An exposed β-strand poses a particular chemical problem for a binder: its backbone amides and carbonyls need hydrogen-bonding partners, while its side chains present a mixture of charged and nonpolar groups. The target here, an arsenic metallochaperone ArsD family protein from Rhodocyclales, offers such a strand, flanked by helices and loops, to a 94-residue minibinder. All structures are computed, and changes in binding are judged from those predictions, without laboratory measurement.

Target sequence: MEKSVKKIQVFDSAQPTGSGADAGNLAVFADDLAWVAQQGYVVERFNHGLQPLAFAGNPIVKRELDSAGEAALPLIVLNGELALSGRYPNRDELARWMNGAPVPASECCSGGRCC

Starting binder sequence: QRFFNLEDFEDEDGKYELEESENPNEEVIHFPSRNPDIILRVELTIKDGLNRVSIYRVNKKTGKPPPAAFMIIAPADNDEFEERVKSQIRQLAQ

In silico complex, binder last:
């Protein structure tokens, strides 16, 4: 069991935008990532327009980009597994991921969209 | 004292340049890239038990840096931080 890996990788679009497309949401996310690093995680961020080789060299990222194009970004890879696509997580989501509780597949109403 | 061991990089032919800093918790290094119009600006910050690096591809002709091409934040005791940064410098320099 390789649970000692503590890494979150964020694959940003070339022109990152937050939920609601303002700089405040990106600043909050950056603060949240610093908080994640304080919990012992290595946090990495890659820009698609400026570091495309990191995207092409990651099979998870490549698959999502091949499937959905730019709509797949931002992509969040947690401990080598896809955690989120198409939006940034909030701090509550990050906290749950760090406690090892993945979002259940049966929770289609996460975020309220199915309900 | 340097936070990175830079002996892995070419000294004279590939010349990196250290920027003088007033803050002992900050270090800025400039690396050449294969594109003569682009320089890599590597900013290291040490704060609150975390090491942070941001790497920018700076176009000498425009003078305006784009967003960071790569950023890493890790606990100061993380053994992989330096190698990860060096790996990204090498990749971006091409």
């Amino acid at each position: 069991m390789e649970k000692s890996v503590k890494k979150i990788q964020v694959f940003d679009s070339a022109q990152p935008t937050g939920s609601g497309a303002d700089a405040g949401n990106l600043a909050v996310f950056a603060d949240d990532l610093a908080w994640v690093a304080q919990q012992g995680y290595v946090v990495e961020r890659f820009n698609h327009g400026l570091q495309p080789l990191a995207f092409a060299g990651n099979p998870i990222v490549k698959r999502e980009l091949d499937s959905a194009g730019e709509a797949a970004l931002p992509l969040i890879v947690l401990n080598g597994e896809l955690a989120l696509s198409g939006r940034y997580p909030n701090r509550d989501e990050l906290a749950r991921w760090m406690n090892g509780a993945p979002v259940p597949a049966s929770e289609c109403c996460s975020g309220g969209r199915c309900c | 004292q340097r936070f990175f061991n830079l002996e892995d990089f070419e000294d004279e032919d590939g010349k990196y340049e250290l920027e003088e800093s007033e803050n002992p918790n900050e270090e800025v290094i400039h690396f050449p890239s294969r594109n003569p119009d682009i320089i890599l600006r590597v900013e290291l910050t040490i704060k609150d038990g975390l090491n942070r690096v941001s790497i920018y591809r700076v176009n000498k002709k425009t003078g305006k840096p784009p967003p960071a091409a790569f950023m890493i934040i890790a606990p100061a005791d993380n053994d992989e931080f330096e190698e990860r940064v060096k790996s990204q410098i090498r990749q971006l320099a091409q």

In the starting model, binder Ala69, Met71 and Ile73 lie in the fifth strand and form backbone hydrogen bonds with target Asn47, Arg45 and Val43, respectively. The binder's helix meets the target at Glu44, Gln51 and Leu53. Each candidate is built on and compared with the incumbent, the best design so far, which is initially this starting binder.

With binder Phe70 changed to Arg, the predicted interface is less stable. The phenyl ring, in the pairing strand, lies against target Glu44 and Phe46, whereas arginine retains only Phe46 and forms no salt bridge with the glutamate. Binder Ile72, Gln88 and Gln91 also lose contacts, suggesting that the ring supports the packing around it. The change is dropped.

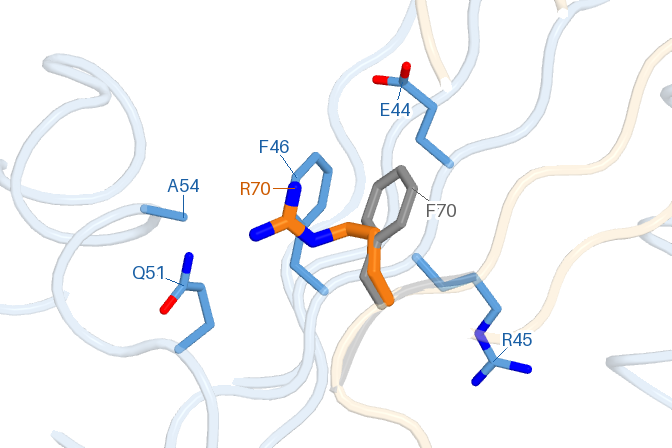
Binder Phe70 to Arg near target Glu44 and Phe46, with the old side chain in gray, the new one in orange and target residues in blue. Only one of the repeated predictions is pictured each time, with dashes for its possible hydrogen bonds; the text goes by what most predictions agree on, which may be fewer bonds.

Changing binder Ala74 to Arg makes predicted binding deteriorate. Both residues touch target Val42 from the far end of the pairing strand, so the contacts do not explain the decline. A long, charged side chain may be a poor neighbor for valine, and alanine stays.

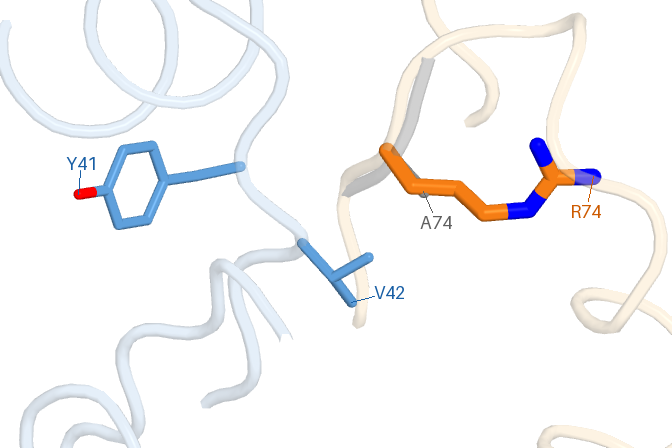
Binder Ala74 to Arg beside target Tyr41 and Val42.

Once binder Ile73 becomes Val, the modelled interaction persists essentially unaltered. Valine keeps both the packing against target Ala37 and the backbone pairing with Val43. It is β-branched like isoleucine and similarly suited to a strand, but brings no gain, so the incumbent stands.

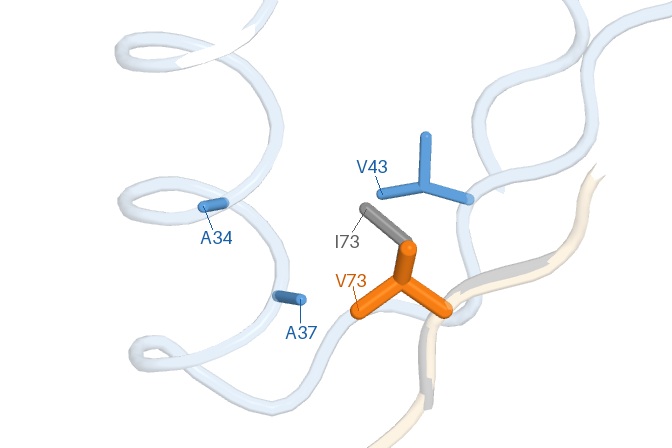
Binder Ile73 to Val among target Ala34, Ala37 and Val43.

The next candidate combines binder Pro75 to Thr with Leu92 to Tyr and is predicted to bind more weakly than the incumbent. At the strand's end, proline rests on target Gly40, while threonine only grazes Ala37 and Gln38. In the helix, tyrosine keeps leucine's contact with target Gln51 and adds a hydrogen bond, but binder Gln91 loses target Leu53. Lost packing may outweigh the new bond, although the two changes cannot be separated. Neither is kept.

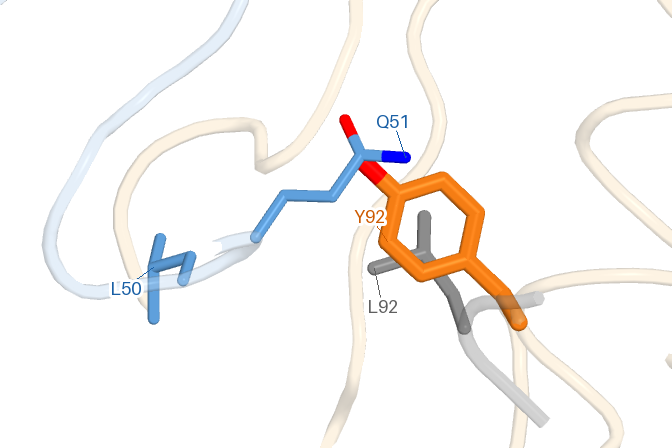
Binder Leu92 to Tyr beside target Leu50 and Gln51.

A binder carrying Glu83 to Arg and Gln88 to Asn is expected to bind more avidly than the incumbent. Both positions are helical. Residue 83 has no persistent target contact before or after, and the shorter amide at 88 keeps the hydrogen bond to target Gln51. The contacts leave the gain unexplained, and neither change can take sole credit. Both carry forward in the new incumbent.

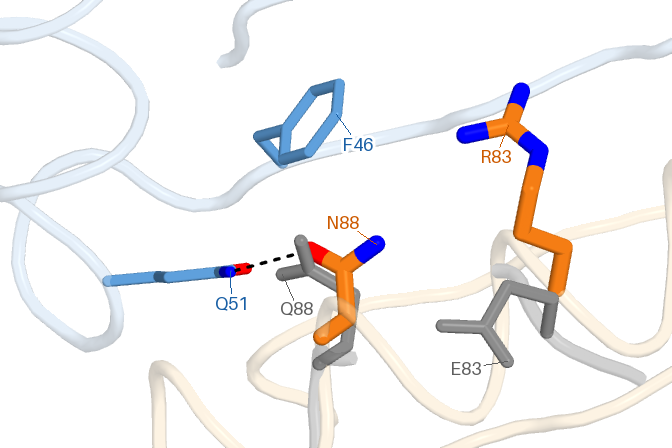
Binder Gln88 to Asn and Glu83 to Arg, shown with target Phe46 and Gln51.

After binder Phe70 is changed to Gln, the computed interface is far less stable. Glutamine touches target Phe46 and Gln51 and hydrogen-bonds to the Arg45 backbone, while binder Asn88 gains a bond to target Glu44. However, the ring's packing on Glu44 disappears, as do the contacts of binder Ile72 with target Val42 and binder Gln91 with target Leu53. Added polar bonds appear a poor substitute for this packing, and phenylalanine stays.

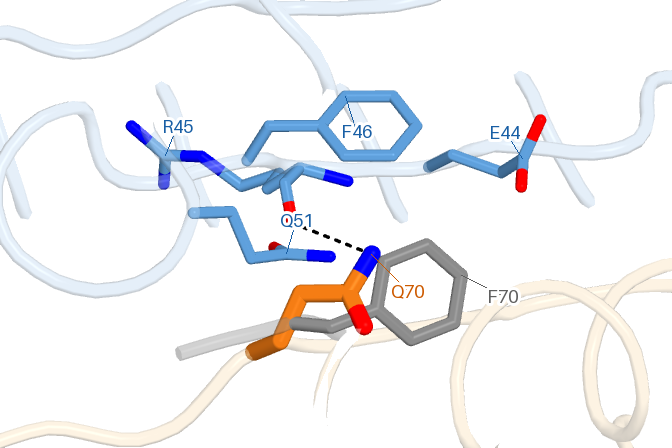
Binder Phe70 to Gln near target Glu44, Arg45, Phe46 and Gln51.

With binder Asn88 to Thr, predicted binding falls below the incumbent's. Asparagine hydrogen-bonds to target Gln51, which threonine scarcely reaches. Binder Gln91, a helical turn away, loses its own bond to Gln51 and its contact with Leu53, although binder Arg84 gains packing on target Glu44. An amide's reach seems useful at position 88, and asparagine is retained.

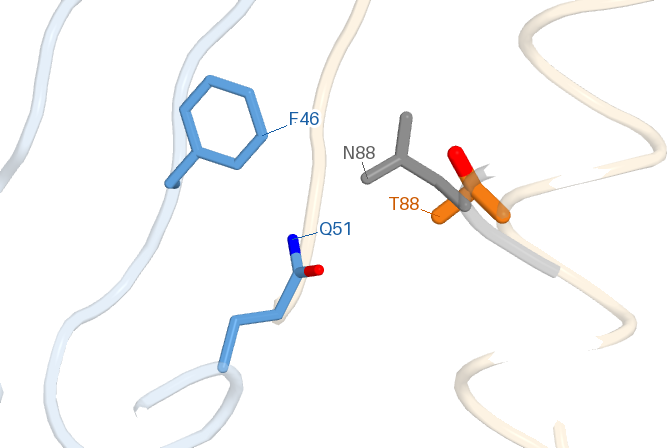
Binder Asn88 to Thr beside target Phe46 and Gln51.

Introducing binder Ala69 to Phe sharply weakens the modelled interaction. Alanine, at the start of the pairing strand, bonds through its backbone to target Asn47 and sits against target Leu50; phenylalanine merely brushes both. Some new packing appears elsewhere, but binder Pro67, Ile72 and Gln91 lose contacts. The ring is probably too bulky to let the backbones meet, and it is discarded.

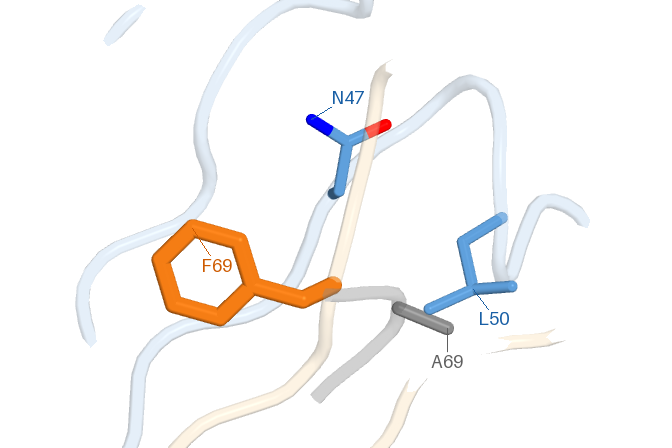
Binder Ala69 to Phe near target Asn47 and Leu50.

A candidate pairing binder Ile73 to Leu with Ala74 to Arg is predicted to bind far more weakly. Leucine preserves the contact with target Ala37 and the backbone bond to Val43, adding packing on Val43, and arginine still touches Val42. Binder Asp48 loses its backbone hydrogen bond to target Gln38. Arg74 alone was already unfavorable on the earlier incumbent, so leucine's share is uncertain, though its lower strand propensity could contribute. Neither change is kept.

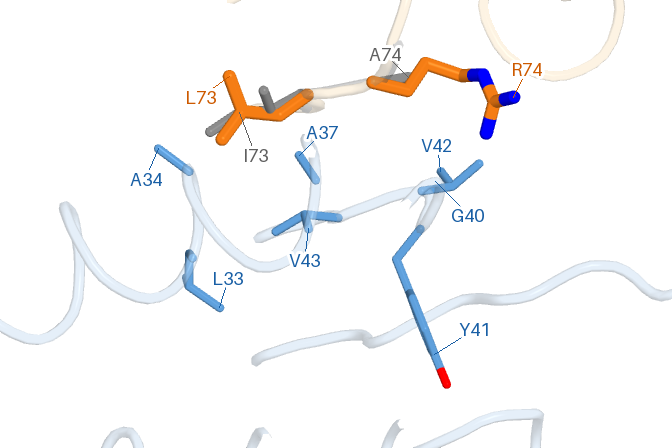
Binder Ile73 to Leu and Ala74 to Arg near target Ala37, Val42 and Val43.

The binder with Ala74 to Gln should, by prediction, bind less avidly than the incumbent. Glutamine keeps the contact with target Val42, and binder Arg84 now touches that valine too, but the bond from binder Asp48 to target Gln38 is lost. Since a neutral side chain fares poorly here, as arginine does, size or polarity is a likelier cause than charge alone. Alanine remains.

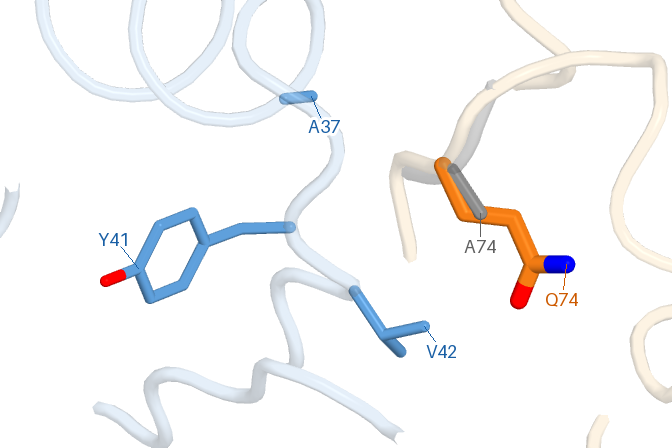
Binder Ala74 to Gln near target Ala37, Tyr41 and Val42.

Following binder Asp48 to Glu and Gln91 to Glu, the predicted interface is about as stable as before. In its loop, Glu48 gives up the backbone hydrogen bond to target Gln38 and keeps only a marginal contact. In the helix, Glu91 reproduces glutamine's bonds to target Gln51 and the Ala54 backbone, along with its packing on Leu53, plausibly because both side chains place an acceptor oxygen at the same reach. The incumbent is unchanged.

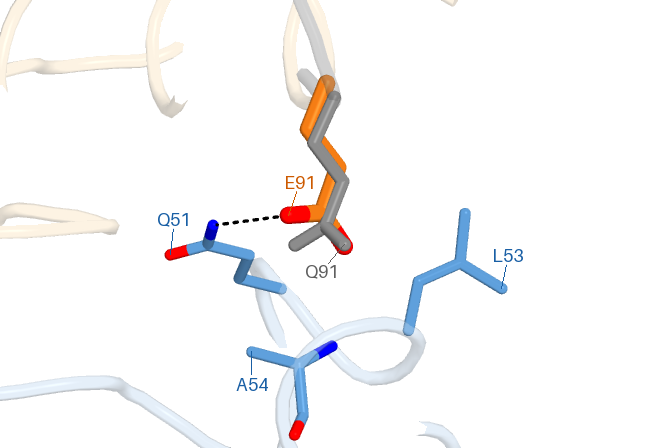
Binder Gln91 to Glu near target Gln51, Leu53 and Ala54.

Binder Leu92 to Phe together with Gln94 to Asn causes predicted binding to deteriorate. Phenylalanine lies on target Gln51 as leucine does, while the shorter terminal residue loses a faint contact with Leu53. Binder Gln91 also leaves target Leu53, as it did in the Tyr92 candidate, and binder Asp48 loses its bond to target Gln38. An aromatic ring at 92 may disturb the helix end, but neither ring is tested alone. Both changes are dropped.

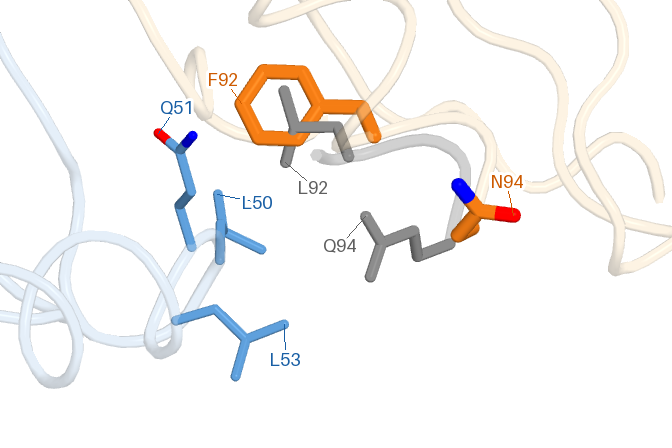
Binder Leu92 to Phe and Gln94 to Asn near target Leu50, Gln51 and Leu53.

When binder Ile73 to Val is introduced again, now alongside Arg83 and Asn88, the computed interaction holds steady. The contacts with target Ala37 and Val43 persist, and binder Pro75 additionally reaches Ala37. Isoleucine's extra methyl group thus seems dispensable in both backgrounds, though with no gain the incumbent keeps it.

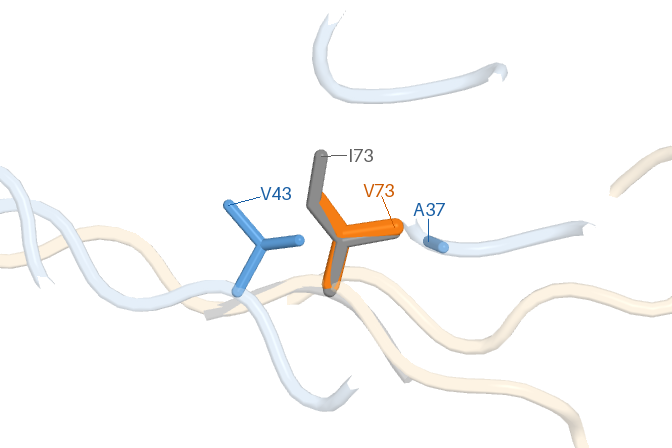
Binder Ile73 to Val beside target Ala37 and Val43.

Against the incumbent, a candidate with binder Phe70 to Gln and Met71 to Val is the weaker predicted binder. Glutamine retains target Phe46 but not Glu44, and valine keeps the backbone bond to target Arg45 without methionine's packing on that residue. Binder Ile72 again loses target Val42, and binder Gln91 its bond to target Gln51. The decline is smaller than with Gln70 alone, so there is no evidence that valine is harmful, but the pair is not adopted.

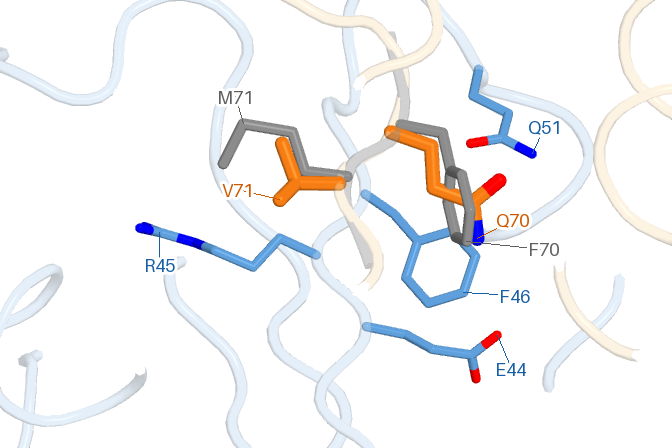
Binder Phe70 to Gln and Met71 to Val near target Glu44, Arg45 and Phe46.

A binder with Arg84 to Trp is expected to bind much less avidly. From the helix, arginine forms a salt bridge with target Glu44 while lying close to the like charge of target Lys7. Tryptophan removes that potential repulsion and packs against Lys7 and Val42, but forfeits the bridge. The ion pair appears to be worth more than the added nonpolar contact, and arginine stays.

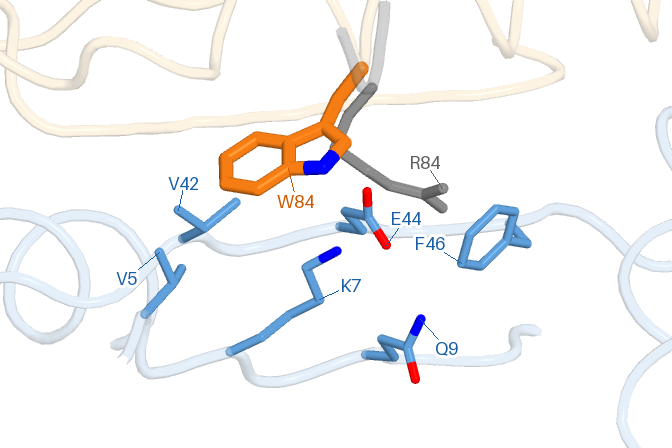
Binder Arg84 to Trp near target Lys7, Val42 and Glu44.

With binder Phe70 changed to Leu, the modelled interface is much less stable. Like arginine and glutamine, leucine reaches target Phe46 but does not pack on Glu44, and binder Ile72 loses target Val42. The bond from binder Asp48 to target Gln38 also disappears. Hydrophobicity alone seems insufficient, which points to the ring's broad, flat shape. Phenylalanine is retained.

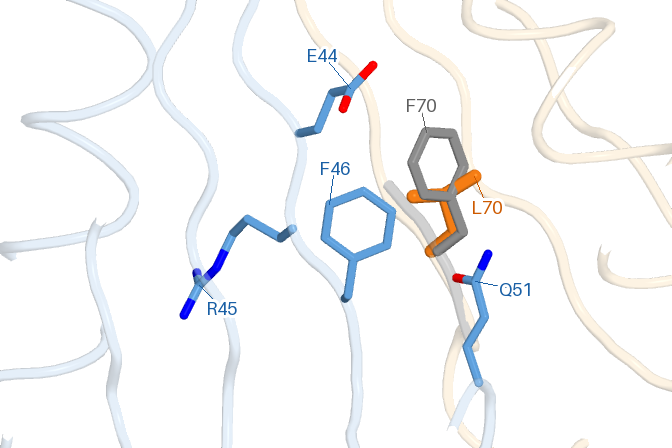
Binder Phe70 to Leu near target Glu44, Arg45 and Phe46.

Changing binder Pro67 to Leu improves predicted binding. In the loop preceding the pairing strand, proline packs against target Leu50, whereas leucine lightly touches target Ala14, Gln15, Pro16, Asn47 and Leu50. Its wider reach or a freer backbone may help, though such light contacts do not establish the cause. This candidate becomes the incumbent.

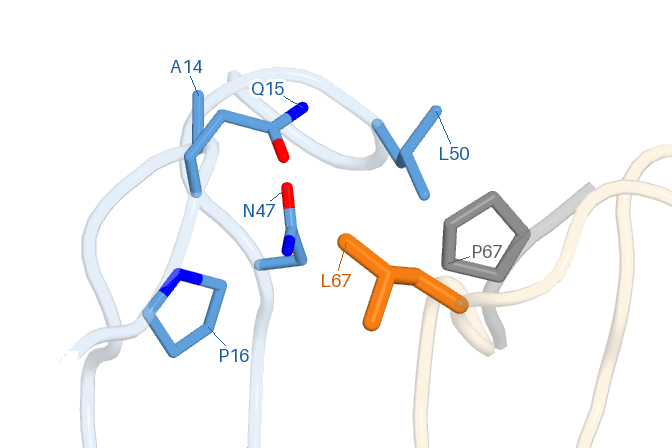
Binder Pro67 to Leu near target Ala14, Gln15, Pro16, Asn47 and Leu50.

Once binder Ala74 becomes Pro, the predicted interaction weakens greatly. Alanine rests on target Val42, but the proline candidate yields no reliable bound arrangement from which to read contacts. Proline lacks an amide hydrogen and restricts the backbone, so it may distort the strand directly beside the pairing residue Ile73. The change is discarded.

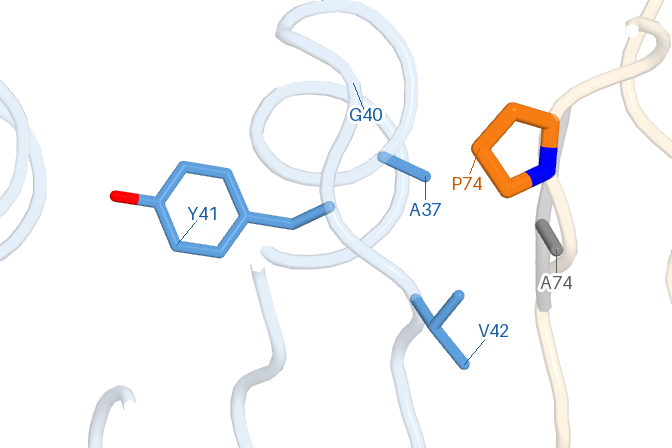
Binder Ala74 to Pro near target Ala37, Gly40, Tyr41 and Val42.

The best design overall carries Pro67 to Leu, Glu83 to Arg and Gln88 to Asn. It is predicted to bind better than the starting design, and its interface is modelled with confidence.

Final binder sequence: QRFFNLEDFEDEDGKYELEESENPNEEVIHFPSRNPDIILRVELTIKDGLNRVSIYRVNKKTGKPPLAAFMIIAPADNDEFERRVKSNIRQLAQ

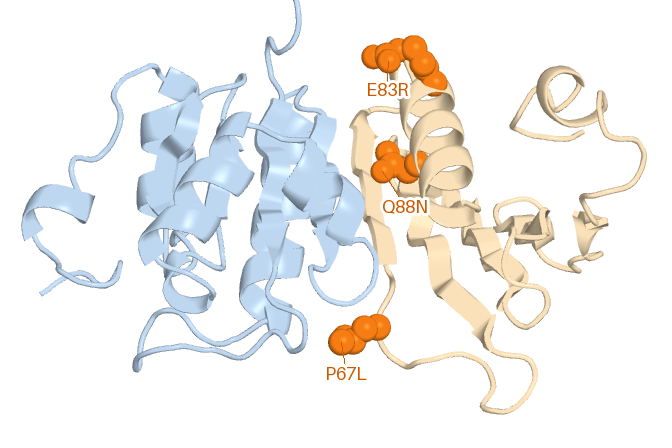
The whole final complex, with the target in pale blue, the binder in pale orange and the side chains that differ from the start as orange spheres.

For this target, the predictions favor a binder strand that pairs through positions 69, 71 and 73 with target Asn47, Arg45 and Val43. Along it, they favor small alanines at 69 and 74, phenylalanine at 70 across target Glu44 and Phe46, and a β-branched isoleucine or valine at 73 against target Ala37. In the helix, they favor arginine at 84 for the salt bridge to target Glu44, an amide at 88 for target Gln51, and glutamine or possibly glutamate at 91 for target Gln51, Leu53 and Ala54. Leucine is preferred to proline at loop position 67, while Arg83 is supported only in combination with Asn88. They disfavor replacing the ring at 70, adding bulk at 69, placing long polar residues or proline at 74, shortening 88 to threonine and trading the salt bridge at 84 for aromatic packing. Aromatic residues at 92 also look unpromising, although that evidence comes only from paired changes.